# Editing a minibinder against a BON domain protein

The target is a BON domain-containing protein from Burkholderiales, possibly just one domain of it: MPPRLPTRSPYLMAAACTLLLATAAHAGTVTDGQWTPSGCGAAPQAPQLDLSNADRYNRGVEAVNTYRQAIRPYLDCVVKEANGDIQVIGQSATAAQQAAKVANEKIQADVKTAQEKFK

The starting binder has 71 residues: DQEELIKIFKELNEKFQSQFKAIKNQLKKLYDALDDEEGEEYAEQALQQIKQNYQKHQQKHQKQLEEFESQ

Backbone model:
Amino acid sequence: MPPRLPTRSPYLMAAACTLLLATAAHAGTVTDGQWTPSGCGAAPQAPQLDLSNADRYNRGVEAVNTYRQAIRPYLDCVVKEANGDIQVIGQSATAAQQAAKVANEKIQADVKTAQEKFK
Amino acid sequence: DQEELIKIFKELNEKFQSQFKAIKNQLKKLYDALDDEEGEEYAEQALQQIKQNYQKHQQKHQKQLEEFESQ
Repeated sequence: MPPRLPTRSPYLMAAACTLLLATAAHAGTVTDGQWTPSGCGAAPQAPQLDLSNADRYNRGVEAVNTYRQAIRPYLDCVVKEANGDIQVIGQSATAAQQAAKVANEKIQADVKTAQEKFK
Repeated sequence: DQEELIKIFKELNEKFQSQFKAIKNQLKKLYDALDDEEGEEYAEQALQQIKQNYQKHQQKHQKQLEEFESQ
């Protein structure tokens, strides 16, 4: 009964890798190298200014001030989400590395035991 | 087996680094658009916190890879 086949099974290590991709309820997403937050609502829009007369100029200044007041809480949310994403991804990578290490150690021990039995 | 596990660890580390760079770059864009003295100090502190959080996890991942490569 030669134990030749079980040592060719890296499937557990590959499966551990895929867990990193799926699991944040309010995490940002990375697309084409650009990270975008998901839990902070719409980014405030910089106003488009119509400065063609004094009334429109004054309303433009007020729109800019409103924008500046809105952007700070948005950025606070974005920073919080970014820190959370880094933490979750970092912890998930640690867990995947540890799970793969444990699985590999068990495979090596099982193969060694079988080899000693069939000497 | 061990070579495949080392490859998986390296790929995880590279993906984590790529995601951090994407996060850092987006934050830089948002803060550059503010051009506000109070915002600049806040931005520096926030980017430093994000960098420290990344470095903590990156160092842990790198140490585990080095332990595996030494077997």

The binder lays two helices along a helical stretch of the target, running roughly from Ile71 to Asn104. That stretch offers nonpolar surface at Leu75, Val78, Ala82, Ile86 and Ile89, with Trp35 on a nearby loop and polar groups at Asp76, Asn83, Thr94 and Gln97.

Every structure and outcome here is computed, with effects judged at the predicted interface and nothing measured. Each round edits the current lead and is compared with it.

## Round 1

What happens when binder Phe9 goes to Leu, Ala46 to Asn and Gln64 to Leu?

Result: Predicted affinity decreases, and the edits are dropped. Phe9 originally lies against target Gln97, Ala46 meets Val79, and Gln64 grazes Gln97 and Gln98. The edited binder cannot be placed reliably, so its contacts are unknown and no single edit can be blamed.

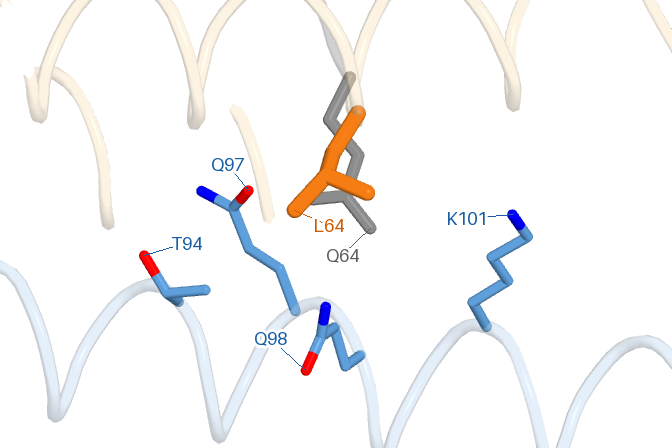
Binder Gln64 to Leu near target Gln97 and Gln98, with the old side chain gray, the new one orange and target residues blue. In every panel, a dashed line is a polar contact in that particular model; the discussion ignores those that don't recur across predictions.

## Round 2

How does the binder take Ile23 to Met in the first helix, with Leu34 to His in the loop?

Result: It is less likely to bind, by the model, and its position becomes uncertain. In the current lead, Ile23 sits against target Trp35, Ala82 and Ile86, while Leu34 covers Ile71 and Leu75. Both patches are nonpolar, and either edit could disturb the fit.

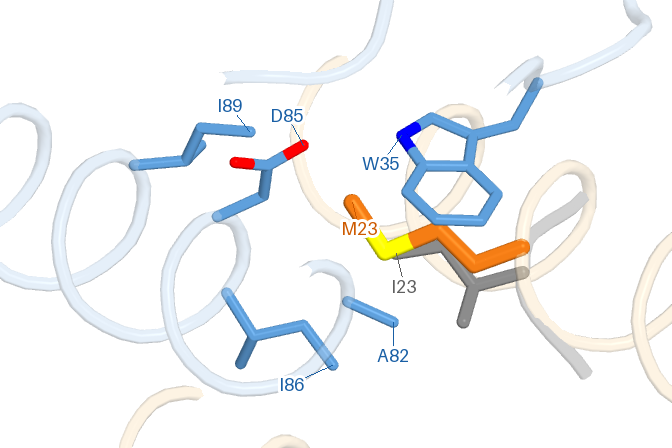
Binder Ile23 to Met beside target Trp35, Ala82 and Ile86.

## Round 3

What does binder Ile23 to Met do alone?

Result: The edit is predicted to be harmful, so Ile23 stays. Again there is no trustworthy placement. Methionine is also hydrophobic, so that property is evidently not enough. Its flexible chain may fit target Trp35, Ala82 and Ile86 less well than a more rigid group.

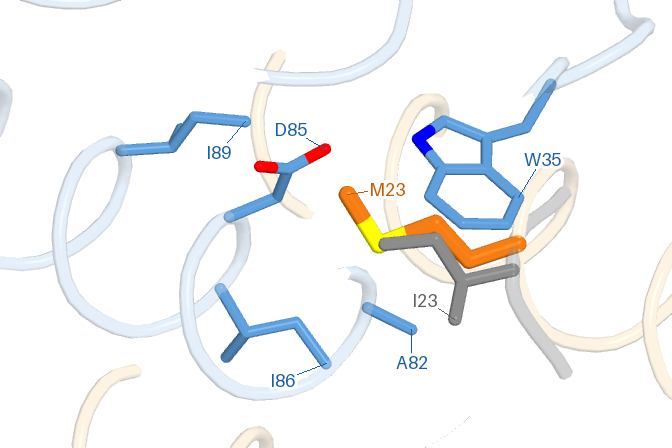
Binder Ile23 to Met among target Trp35, Ala82, Asp85 and Ile86.

## Round 4

What about Gln49 to Phe and Ile50 to Leu, neighbors in the binder's second helix?

Result: The pair is predicted to be harmless, but the current lead stands. Phe49 rests on target Asn83, which Gln49 only brushes. Leu50 keeps Ala82 and Asn83 but loses Ile86, while binder Leu27 picks up Ala82. The gains and losses may simply cancel.

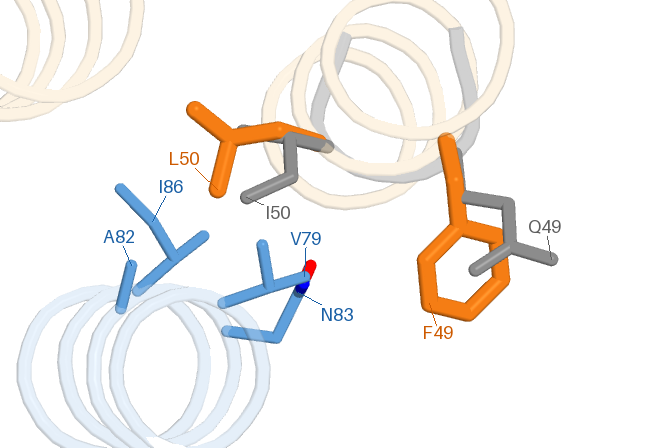
Binder Gln49 to Phe and Ile50 to Leu near target Ala82, Asn83 and Ile86.

## Round 5

What comes of Gln19 to Asp in the binder's first helix?

Result: The modelled interface improves, and Asp19 is carried forward. Gln19 leans on target Ile89, whereas the shorter aspartate only skims Ile89 and Val30. Farther off, binder Asp36 gains a salt bridge to target Arg68. A small shift of the binder could be responsible, but the local contacts do not explain the gain.

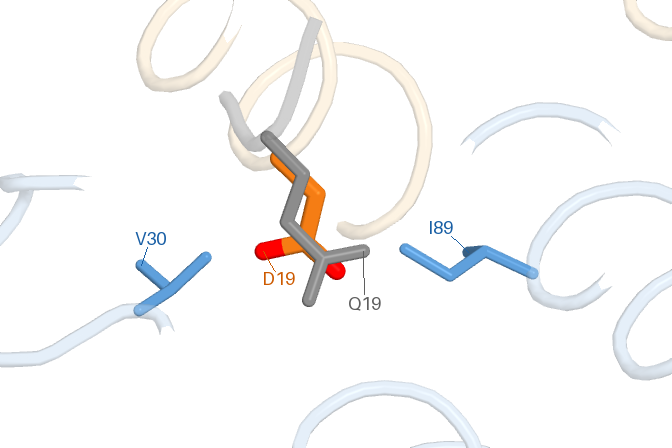
Binder Gln19 to Asp beside target Val30 and Ile89.

## Round 6

How does Leu27 to Gln, further along the same binder helix, fare?

Result: Predicted affinity decreases sharply, and Leu27 stays. The leucine nestles against target Val78 and Val79, while the glutamine version finds no dependable position. Valine side chains offer no hydrogen bonds, so an amide here probably gives up water without compensation.

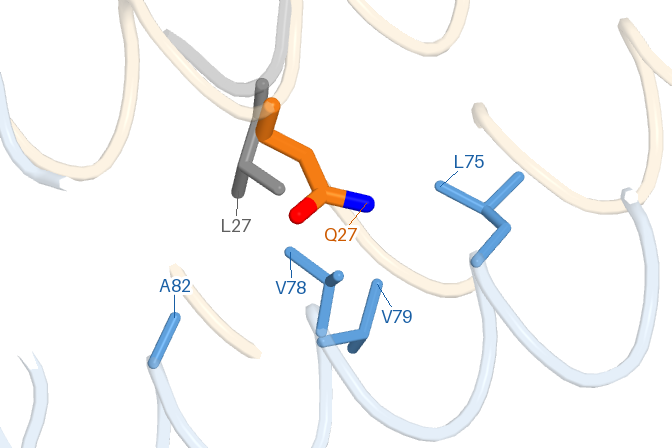
Binder Leu27 to Gln near target Leu75, Val78 and Val79.

## Round 7

What follows from Phe16 to His and Tyr31 to Gln in the binder's first helix?

Result: The design is far less likely to bind, by the model, and is set aside. Phe16 normally covers target Ile86, Ile89 and Gly90, and Tyr31 meets Leu75. With both replaced, the docking is uncertain. Smaller, more polar groups plausibly suit these nonpolar surfaces poorly, though the two effects cannot be separated.

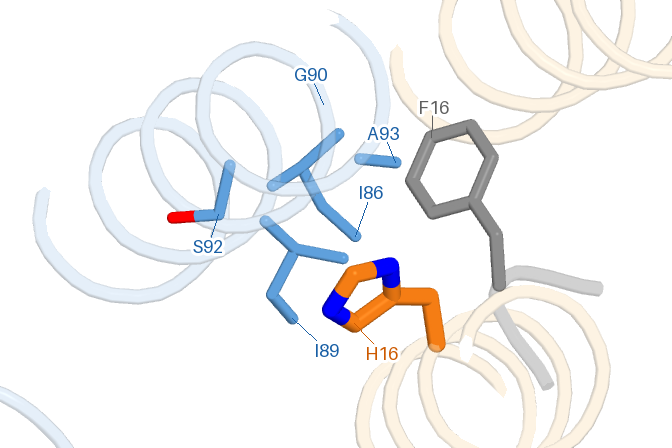
Binder Phe16 to His beside target Ile86, Ile89 and Gly90.

## Round 8

What if binder Ile23 goes to Thr, Ile50 to Leu and Lys60 to His?

Result: The modelled interface deteriorates badly, and none of these is kept. Beforehand, Ile23 contacts target Trp35 and Ala82, Ile50 contacts Ile86, and Lys60 grazes Thr94. Afterward, no placement is convincing. Leu50 is tolerated in round 4, which makes the smaller, polar Thr23 a suspect, though this round does not isolate it.

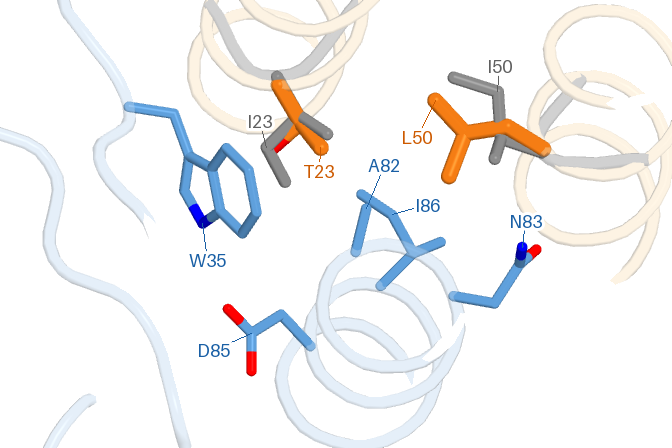
Binder Ile23 to Thr and Ile50 to Leu near target Trp35, Ala82 and Ile86.

## Round 9

What do Asp1 to Ser at the binder's tip and Leu12 to Ile in its first helix do?

Result: Together they are predicted to be helpful, and both join the current lead. Leu12 touches target Leu20 and Ala96, while Ile12 lies along Ala93, Ala96 and Gln97. Ser1 brushes Asn104, where Asp1 has no lasting contact. Binder Asn13 gains a hydrogen bond to Gln97, though the Asp36 salt bridge disappears. Closer seating on the target helix may explain the gain.

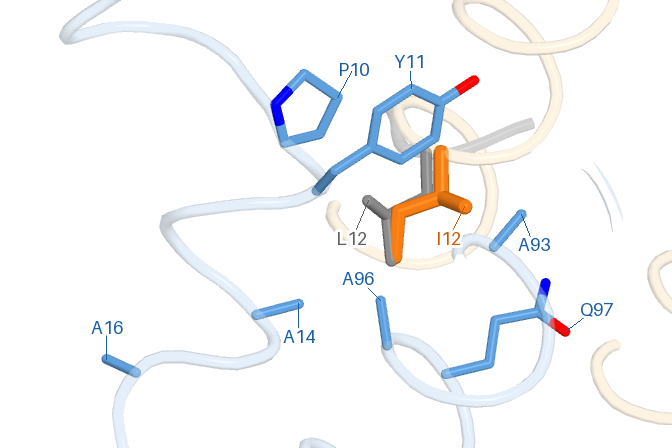
Binder Leu12 to Ile near target Ala93, Ala96 and Gln97.

## Round 10

How do binder Glu11 to Gln, Gln64 to Asn and Phe68 to Leu fare together?

Result: Predicted affinity increases, and all three are kept. Asn64 preserves the hydrogen bond Gln64 makes to target Gln97, while positions 11 and 68 lose faint contacts with target Pro10 and Asn104. Elsewhere, binder Leu5, Asp19 and Tyr42 gain packing against Lys101, Ile89 and Leu75, respectively. The benefit may be indirect, since the edited residues add no contacts.

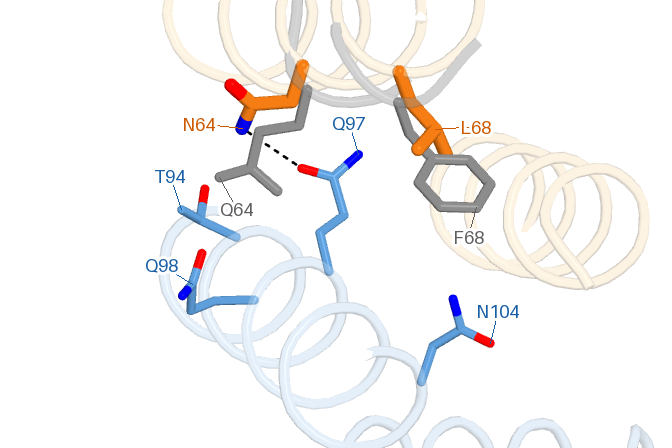
Binder Gln64 to Asn and Phe68 to Leu near target Gln97 and Asn104.

## Round 11

What about Glu4 to Asn and Lys60 to Arg, one in each binder helix?

Result: Predicted affinity holds about steady, and the current lead is unchanged. Position 4 stays clear of the target. Lys60 rests on target Thr94, whereas Arg60 hydrogen bonds to it and to the Gly90 backbone. These bonds may merely replace bonds to water.

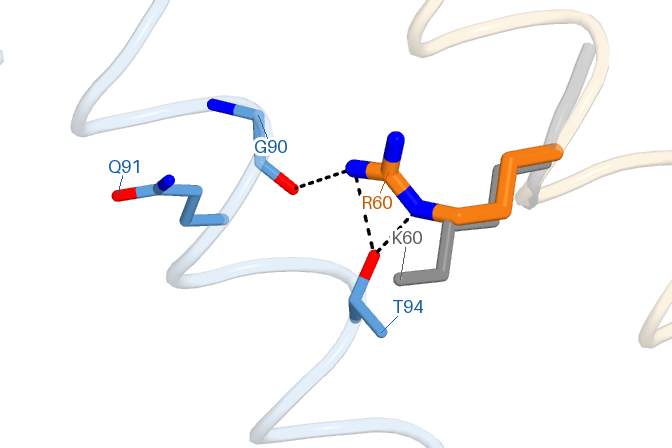
Binder Lys60 to Arg beside target Gly90 and Thr94.

## Round 12

What happens with binder Asn13 to Thr, Ile23 to Glu and Asp36 to Ile?

Result: The combination is predicted to be very harmful and is dropped. Thr13 loses the hydrogen bond to target Gln97. Glu23 still meets Trp35, Ala82 and Ile86, but brings a negative charge close to Asp85. Ile36 trades the Arg68 salt bridge, which has reappeared in the current lead, for contact with Ile71. Binder Gln49 and Ile50 also lose packing. Charge repulsion is a plausible cause, but all three edits could contribute.

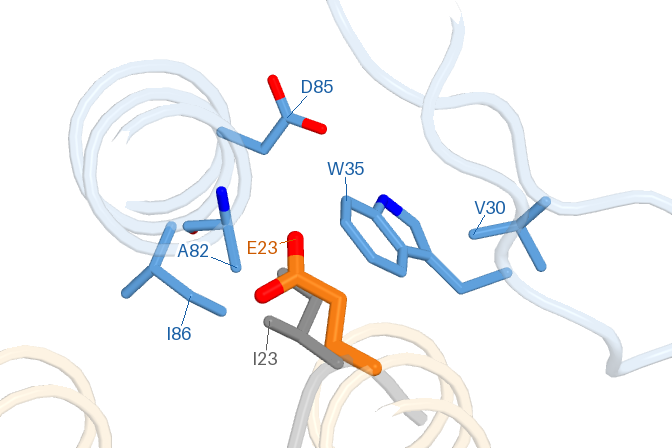
Binder Ile23 to Glu near target Trp35, Asp85 and Ile86.

## Round 13

How does the binder respond to Glu4 to Gln and Ala46 to Met?

Result: It is about as likely to bind, by the model, so neither edit is adopted. Position 4 remains out of contact, and Met46 meets target Val79 just as alanine does. Binder Tyr31 and Ile50 gain contacts while Tyr42 and Gln49 lose some, suggesting that the extra bulk only redistributes packing.

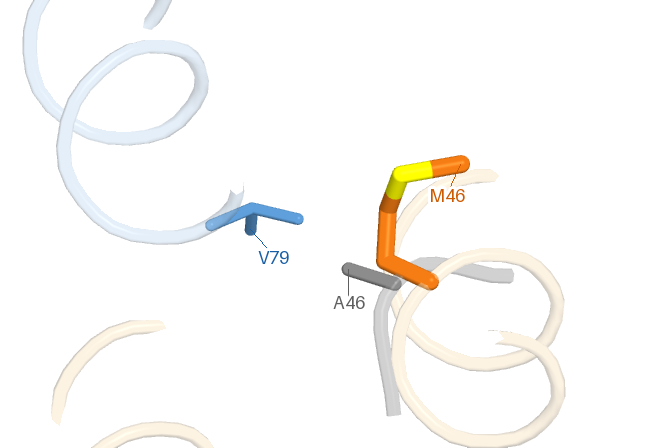
Binder Ala46 to Met beside target Val79.

## Round 14

What does Phe20 to Tyr do in the binder's first helix?

Result: The edit is predicted to be harmless, with no clear gain, and Phe20 stays. Either ring lies on target Ile86, and the added hydroxyl finds no target partner. Elsewhere, binder Phe16 gains Ile86 and Glu38 pairs with Arg72, while Ala22 loses Val30.

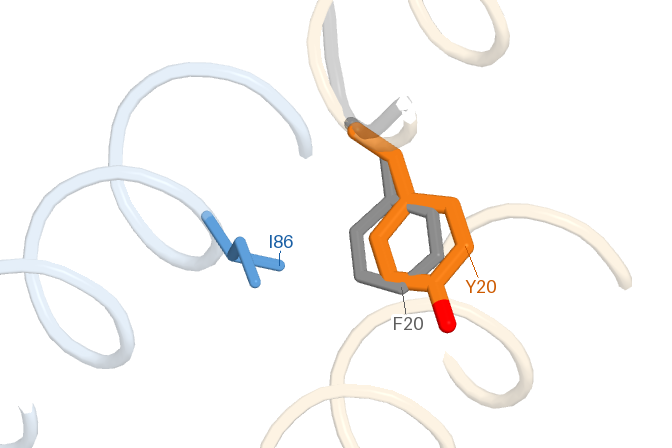
Binder Phe20 to Tyr beside target Ile86.

## Round 15

What about Tyr31 to Leu and Ala33 to Met, at the end of the binder's first helix?

Result: The design is more likely to bind, by the model, and becomes the current lead. Ala33 has no regular partner, but Met33 reaches target Pro44, Ile71 and Tyr74. Leu31 loosens the contact Tyr31 makes with Leu75. Nearby, binder Leu30 trades Leu75 for Pro37, and Asp35 forms a salt bridge with Arg68. The newly covered nonpolar patch is a likely source of the gain, although Met33 is not tried alone.

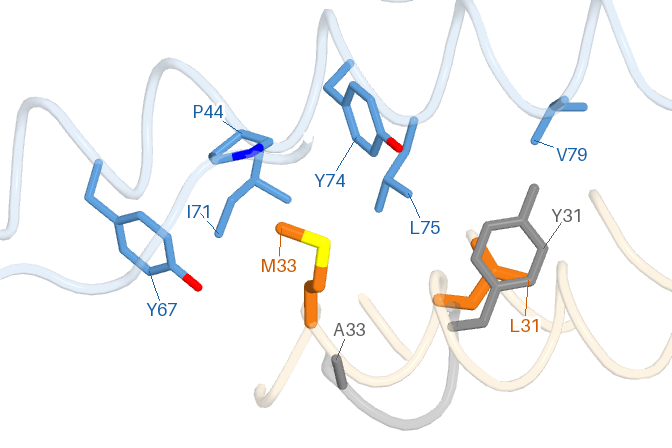
Binder Tyr31 to Leu and Ala33 to Met near target Pro44, Ile71, Tyr74 and Leu75.

## Round 16

What comes of binder Glu4 to Ile with His61 to Gln?

Result: The modelled interface neither improves nor deteriorates appreciably, and the current lead stands. Ile4 packs against target Met13 and Cys17, where Glu4 only grazes Met13. Gln61 retains Gln97 but gives up the histidine's hydrogen bonds to Gly90 and Thr94 and its contact with Ala93. One edit may offset the other.

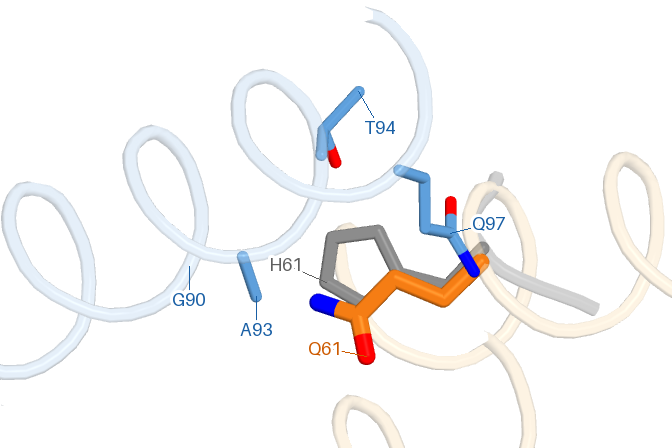
Binder His61 to Gln near target Gly90, Thr94 and Gln97.

## Round 17

How do binder Ile23 to Tyr and Asp35 to Glu fare?

Result: Predicted affinity barely moves, so neither is kept. Tyr23 retains the isoleucine's contacts with target Val30, Trp35, Ala82 and Ile86, and adds hydrogen bonds to Asp85 and the Gly28 backbone. Glu35 loses the Arg68 salt bridge, which may mask a benefit. Position 23 apparently has room for a large, rigid side chain.

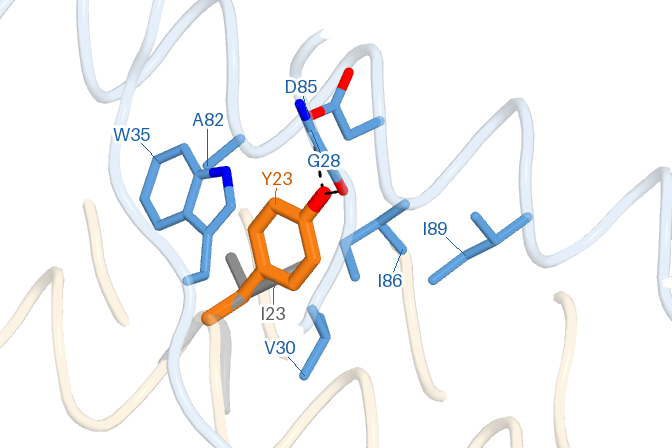
Binder Ile23 to Tyr among target Gly28, Trp35, Asp85 and Ile86.

## What this target wants

The best design comes from round 15 and is far more likely to bind than the start, by the model, with a confidently predicted interface. It carries Asp1 to Ser, Glu11 to Gln, Leu12 to Ile, Gln19 to Asp, Tyr31 to Leu, Ala33 to Met, Gln64 to Asn and Phe68 to Leu.

Its sequence is: SQEELIKIFKQINEKFQSDFKAIKNQLKKLLDMLDDEEGEEYAEQALQQIKQNYQKHQQKHQKNLEELESQ

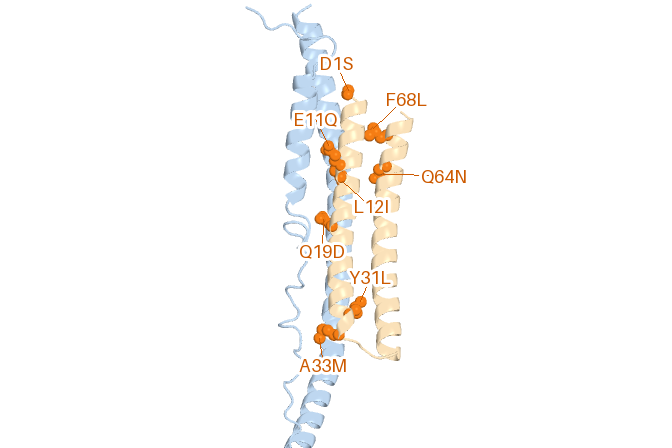
The whole final complex, with the target pale blue, the binder pale orange and side chains that differ from the start as orange spheres.

The predictions favor a nonpolar face along the binder's first helix. Ile12 sits on target Ala93 and Ala96, aromatic rings at binder positions 16 and 20 cover Ile89 and Ile86, and Met33 extends the face to Pro44, Ile71 and Tyr74. Binder position 23, against target Trp35, suits isoleucine and tolerates tyrosine in the pairing tried. Leucine is favored at 27.

Around this face, the predictions favor polar partners. Binder Asn13 and Asn64 bond to target Gln97, Tyr42 to Asp76, Asn53 to Asn83 and His61 to Thr94, while Asp35 and Glu38 pair with Arg68 and Arg72.

The clearest edits to avoid are binder Ile23 to Met and Leu27 to Gln, each predicted to be harmful alone. Polar replacements at 16, and threonine or a negative charge at 23, also look risky, though that evidence comes only from combined edits.